Q: How can a helical minibinder cover a patch of aromatic and aliphatic side chains while also satisfying the charges around it? That is the problem posed by this site on a polymerase nucleotidyl transferase domain-containing protein from Actinomycetes.

The target: MDLRNRWSILNELCRCAERFPGLELWAFGSMLRSEKPNDLDILIVYNDRADLVALRAMGFWEVTVPAVDIIAMTFDEEHHYKFIELTGALRLYPAV

The starting binder: MKKKLTKQQKEVLEELMEDLIKEIRDLFEIAQKIPDPKIRKIIYEEIEQLMEIYEKIKKILNQ

Folding the sequences together gives this model.
């Protein structure tokens, strides 16, 4: 699975996320089923909201083609909703 | 597995799932901007309902 190599913006997003070791990034949605998705759906799971805010401010994530569409939730929220399991999301960061 | 969905029906359900994800994303964005925990709780309850619908549709598609 090499989603970061397929879209360089995702590699850049993951590289920026390395500054915040408590974050996780997950890919989901139509990009997992298609080579031509309308958007790149990314889940950010965080504990510290400051890390989320900082990562979102570091880049031009939502103005690329395809645009990165971000859903963000805390680890407690993800545990409650089981979003990763239900969407079949694949982890981008940290690397498996 | 016995098929009970046409190709057209599957496409409609997949479109609905994409629409649900879009709505869920919007609700999370709204909740993060609202300081009042009682209002945030209402939004989280709506998210839960949408996730339950998403799960049901996914199960239908995986039959």

A: Each variant is compared with the parent sequence, meaning the best design so far. All structures and outcomes here are computed predictions, not measurements.

Q: What comes of A to V at position 31 with M to L at position 51?

A: Binder A31, in the first helix, has no lasting contact, while M51, in the second, rests on target Y81, F83 and L86. The modelled interface improves greatly, and this becomes the parent sequence. L51 keeps the same partners and V31 still has none, but binder F28, Q32 and Y44 gain packing. Leucine may fit the patch better, or valine may steady the helices; their contributions cannot be separated.

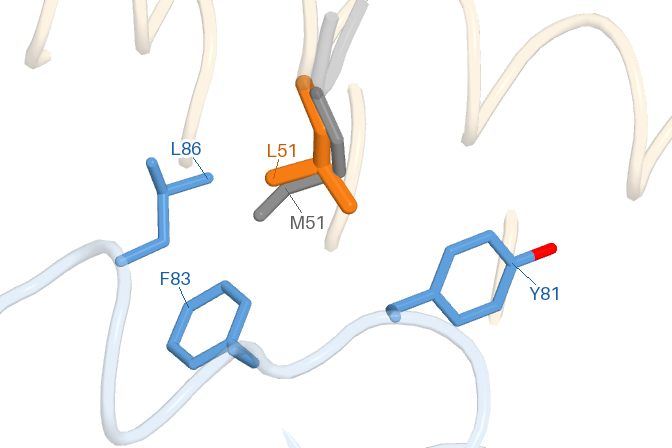
M to L at position 51, with the old side chain gray, the new one orange, and target Y81, F83 and L86 blue. Here and below, any dashes link polar atoms that lie close in one sampled model; the text follows the consensus of the predictions, so the two can differ.

Q: And L to A at position 51?

A: Binder L51 covers target Y81, F83 and L86. The change is expected to reduce affinity sharply. No reliable binding arrangement emerges, probably because a methyl group cannot fill that hydrophobic space.

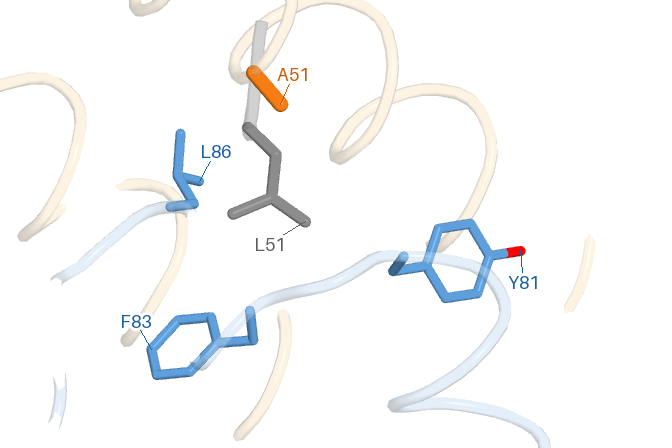
L to A at position 51, beside target Y81, F83 and L86.

Q: What about R to E at position 25?

A: Binder R25 forms a salt bridge with target D69 and lies against I70 and I71. The modelled interface deteriorates. The binder shifts, placing E25 against target F28, F83 and T87, plausibly because D69 now repels the side chain.

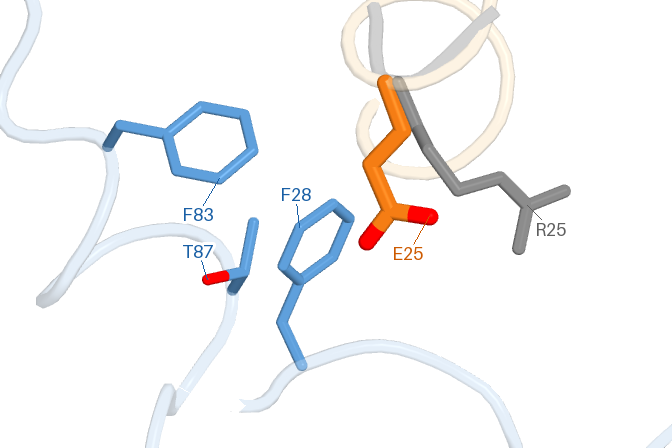
R to E at position 25, with the old binder overlaid on the new pose, near target F28, F83 and T87.

Q: How does I to Q at position 24 fare with E to L at position 29?

A: Binder I24 grazes target I71, and E29 pairs with target R56. A large reduction in affinity is expected. The binder moves, with Q24 brushing target Y81 and L86, L29 meeting I71, and the bridge to D69 gone. Losing charge pairs may let the helix slide, though neither change is isolated.

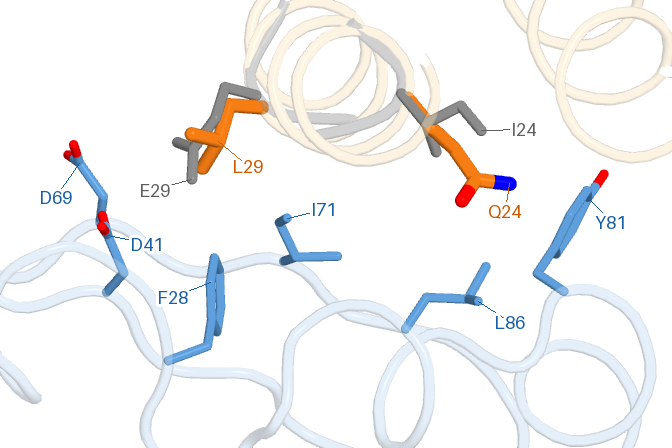
I to Q at position 24 and E to L at position 29, with the old binder overlaid on the new pose, near target I71, Y81 and L86.

Q: Suppose E to R at position 14 accompanies K to L at position 58?

A: Binder E14 lightly contacts target R33, while K58 hydrogen-bonds to the backbone of target L86. The modelled interface deteriorates badly. R14 puts positive charge near R33, and L58 lies on target T87 without the hydrogen bond. Either could be responsible.

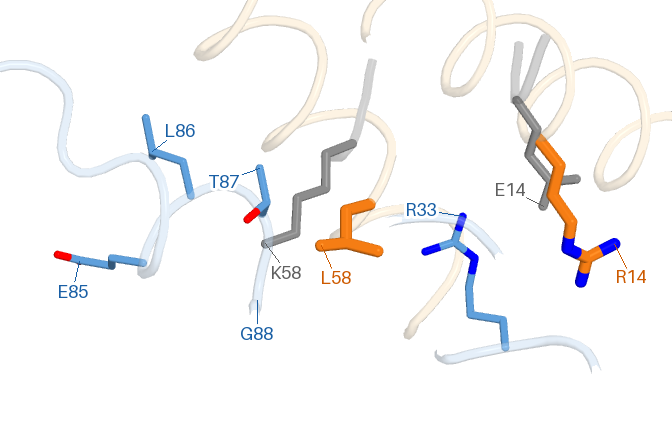
E to R at position 14 and K to L at position 58, with target R33, L86 and T87.

Q: What follows from R to F at position 25 with E to D at position 48?

A: Binder R25 engages target D69, I70 and I71, whereas E48 only skims target H80 and Y81. Together the changes are expected to reduce affinity greatly, and the binder has no dependable placement. Phenylalanine's inability to pair with D69 is a likely cause, though the shorter acid may contribute.

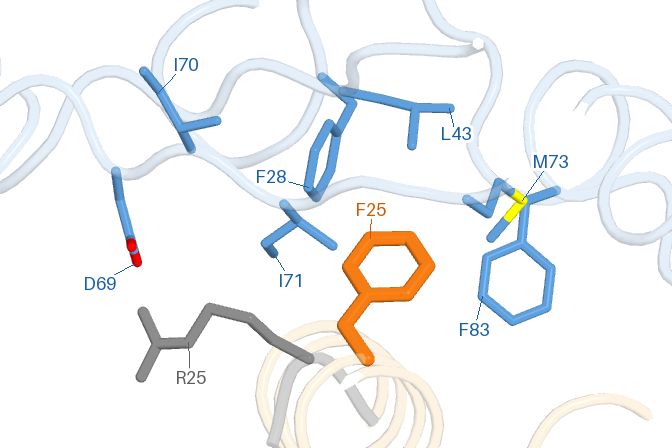
R to F at position 25, among target residues including D69, I70 and I71.

Q: And E to Q at position 18 with I to V at position 21?

A: Binder E18 brushes target S30 and R33, and I21 sits on target F28 and F83. The modelled interface deteriorates severely. In a shifted arrangement, Q18 has no stable partner, V21 meets target L86, and binder R25 trades target D69 for D41. Valine may be too small for the aromatic pair, but the lost charge could also matter.

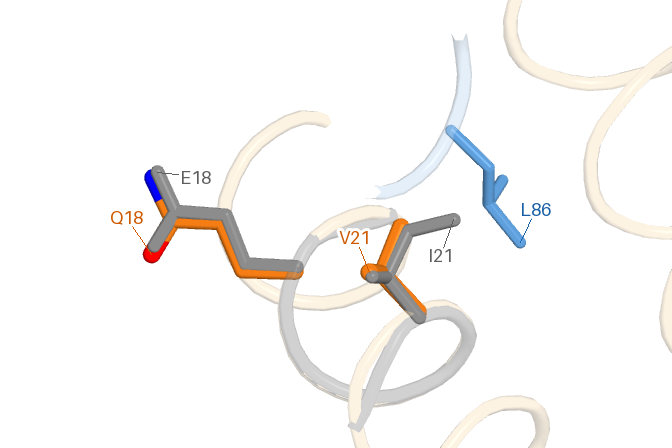
E to Q at position 18 and I to V at position 21, with the old binder overlaid on the new pose, near target L86.

Q: What of R to K at position 25 with E to D at position 29?

A: Binder R25 and E29 bridge to target D69 and R56, respectively. The expected effect is much reduced affinity. Both charges survive, yet no convincing complex forms, suggesting that reach and geometry matter at one or both positions.

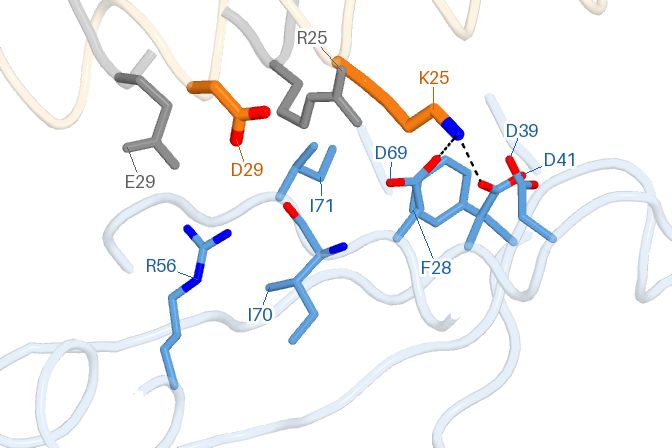
R to K at position 25 and E to D at position 29, with target R56, D69, I70 and I71.

Q: How about R to N at position 25?

A: Binder R25 spans target D69, I70 and I71. Here the modelled interface deteriorates steeply, leaving the binder's placement uncertain. Short, neutral asparagine presumably replaces neither the salt bridge nor the packing.

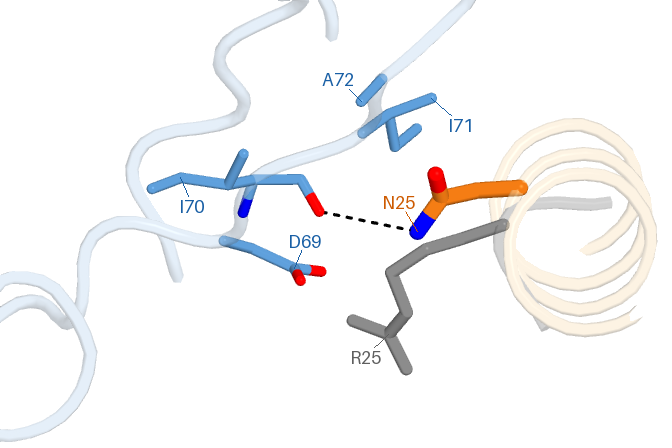
R to N at position 25, beside target D69, I70, I71 and A72.

Q: What happens with I to R at position 47 and E to D at position 55?

A: Binder I47 leans on target Y81, and E55 on target L86. This variant is expected to reduce affinity substantially and yields no trustworthy arrangement. Arginine may bring charge into a hydrophobic contact, while aspartate may fall short of L86.

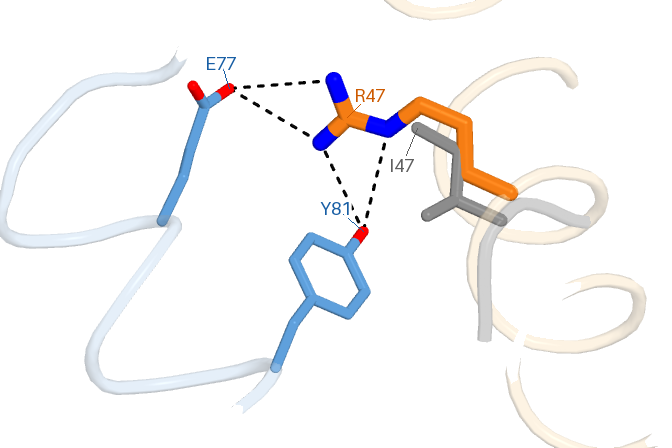
I to R at position 47, near target E77 and Y81.

Q: And E to K at position 14?

A: Binder E14 has only glancing contact with target R33. The modelled interface deteriorates greatly. K14 finds no steady partner, and binder F28 loses contact with target E77. The contacts hardly explain so large an effect, though an acid may suit the neighbourhood of R33 better than a base.

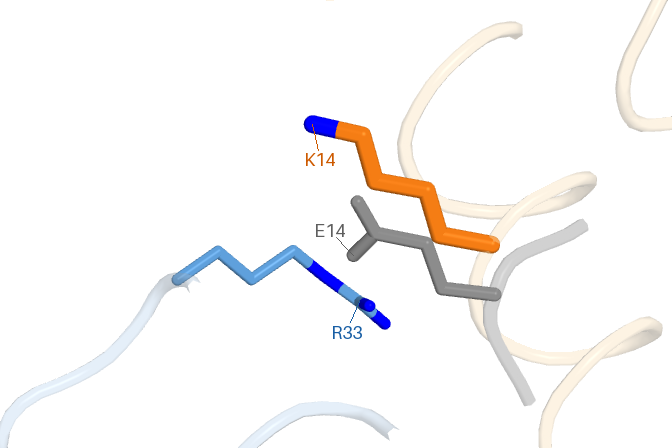
E to K at position 14, with target R33.

Q: What if R to K at position 25 comes with L to F at position 51?

A: Binder R25 contacts target D69, I70 and I71, and L51 contacts target Y81, F83 and L86. The pair is expected to reduce affinity. K25 keeps the bridge and packing and adds a hydrogen bond to the backbone of I70, while F51 retains the aromatics but loses L86. The ring may fit less well, although lysine could share the cost.

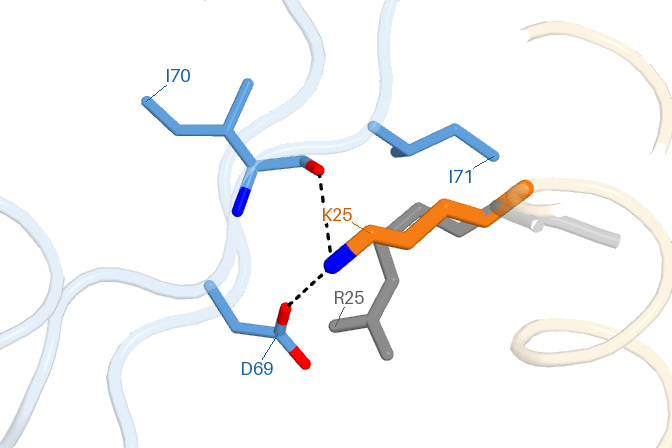
R to K at position 25, beside target D69, I70 and I71.

Q: What does Y to F at position 44 do?

A: Binder Y44 nestles against target E77 and Y81, with a hydrogen bond to E77 and a backbone hydrogen bond to Y81. The modelled interface deteriorates sharply, with no reliable placement. Only a hydroxyl is removed, so its hydrogen bonding probably helps locate the second helix.

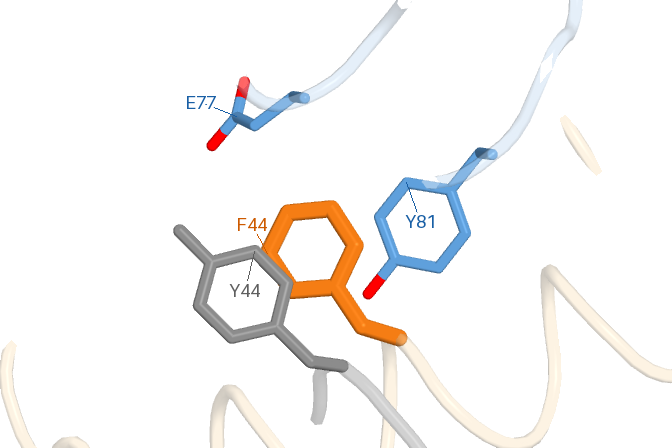
Y to F at position 44, beside target E77 and Y81.

Q: And I to L at position 47?

A: Binder I47 presses against target Y81. The change is expected to reduce affinity greatly. L47 still meets Y81, while binder Q32 loses target R49. Side-chain branching may matter, but these contacts leave the size of the loss unexplained.

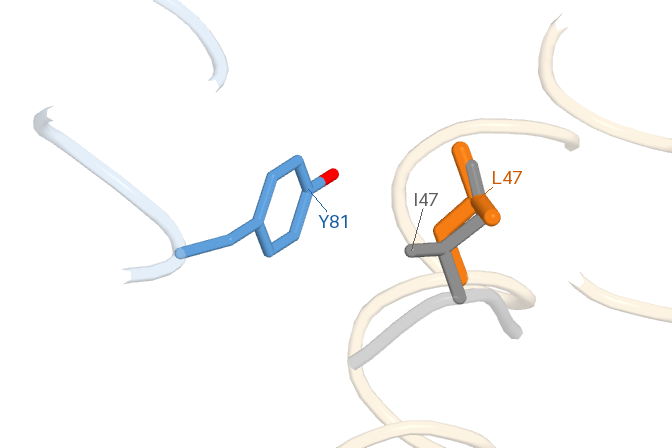
I to L at position 47, next to target Y81.

Q: What about I to T at position 47?

A: Again the binder's isoleucine starts against target Y81. The modelled interface deteriorates severely. T47 scarcely reaches the ring, and binder L51 and Y54 both lose target L86. A smaller, polar residue seems to loosen packing along the helix.

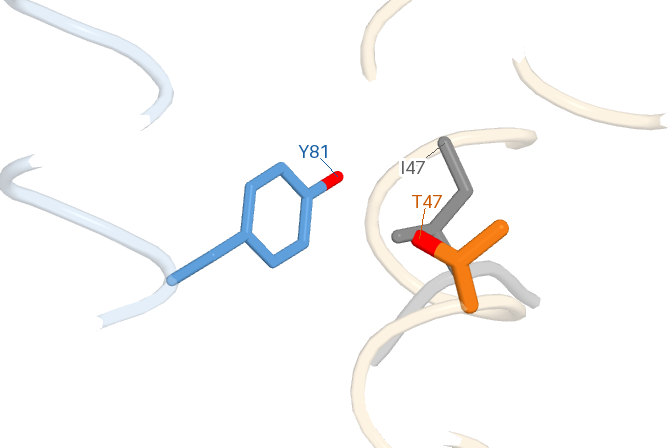
I to T at position 47, next to target Y81.

Q: How does E to K at position 14 fare with R to L at position 25?

A: Binder E14 grazes target R33, and R25 holds target D69, I70 and I71. Much reduced affinity is expected. The binder shifts, with K14 unpartnered and L25 on target F83. The change at position 14 is already costly alone, and losing the D69 bridge may explain the movement.

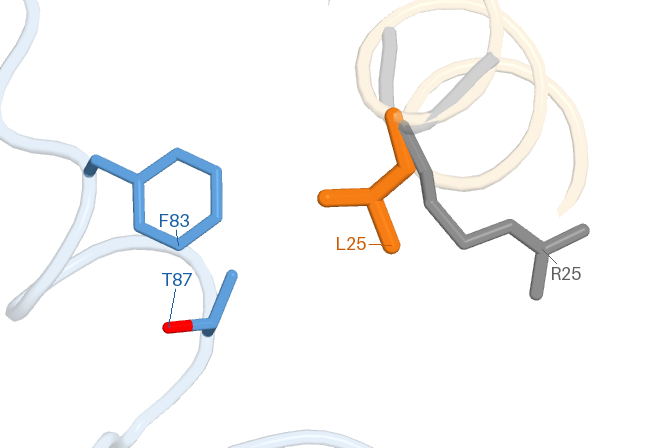
R to L at position 25, with the old binder overlaid on the new pose, near target F83 and T87.

Q: What comes of Y to W at position 54?

A: Binder Y54 lies across target L86 and T87. The modelled interface deteriorates badly, and no dependable complex emerges. The larger indole may not fit there.

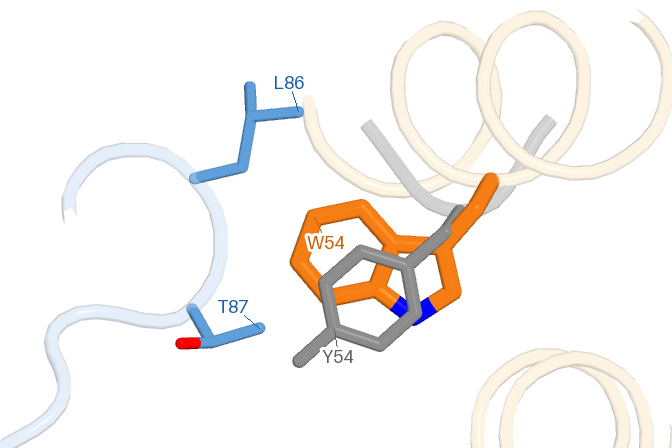
Y to W at position 54, beside target L86 and T87.

Q: And Q to L at position 32?

A: Binder Q32 rests against target R49. This change is expected to enhance affinity and is carried forward. L32 keeps that contact, adds a backbone hydrogen bond with R49 and reaches target L52. Leucine probably suits the nonpolar surface formed by L52 and the arginine's stem.

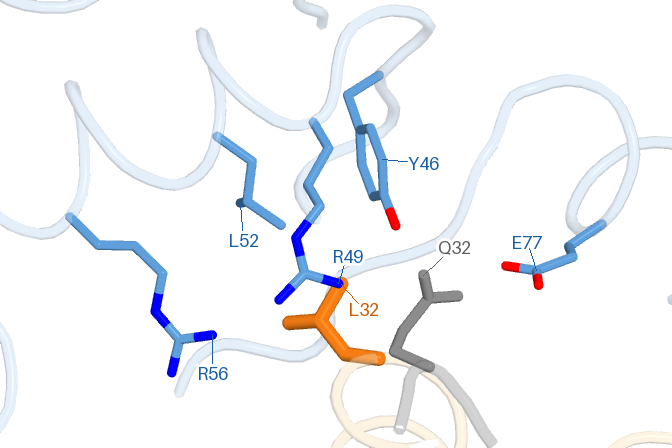
Q to L at position 32, among target residues including R49, L52 and R56.

Q: Which design is best overall?

A: It combines A to V at position 31, Q to L at position 32 and M to L at position 51. Its modelled interface improves greatly over the start and is predicted with confidence.

Its sequence: MKKKLTKQQKEVLEELMEDLIKEIRDLFEIVLKIPDPKIRKIIYEEIEQLLEIYEKIKKILNQ

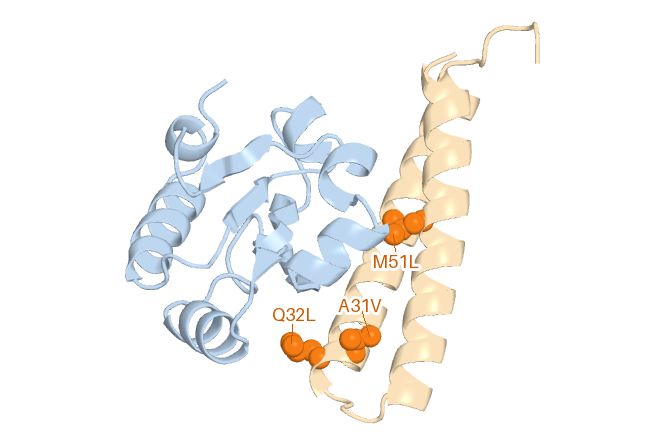
The whole final complex, with the target pale blue, the binder pale orange, and side chains that differ from the start as orange spheres.

Q: What does this target want from a binder?

A: The predictions favor a closely fitted hydrophobic centre. Binder I21, F28, I47, L51 and Y54 cover the surface around target F28, I71, Y81, F83 and L86, and leucine at position 32 extends the packing to target L52. Size and shape both seem to count, with isoleucine preferred at binder position 47, leucine at 51 and tyrosine at 54.

Around that centre, they favor arginine at binder position 25 for target D69, a tyrosine hydroxyl at 44 for target E77, and glutamate at 14 near target R33. Binder E29, paired with target R56, and binder K58, bonded to the backbone of target L86, also look worth keeping, though that evidence comes from paired changes. The predictions argue against positive charge at binder position 14, an acidic or neutral residue at 25, a cavity at 51 and extra bulk at 54. Even conservative changes at 44 and 47 are expected to reduce affinity sharply.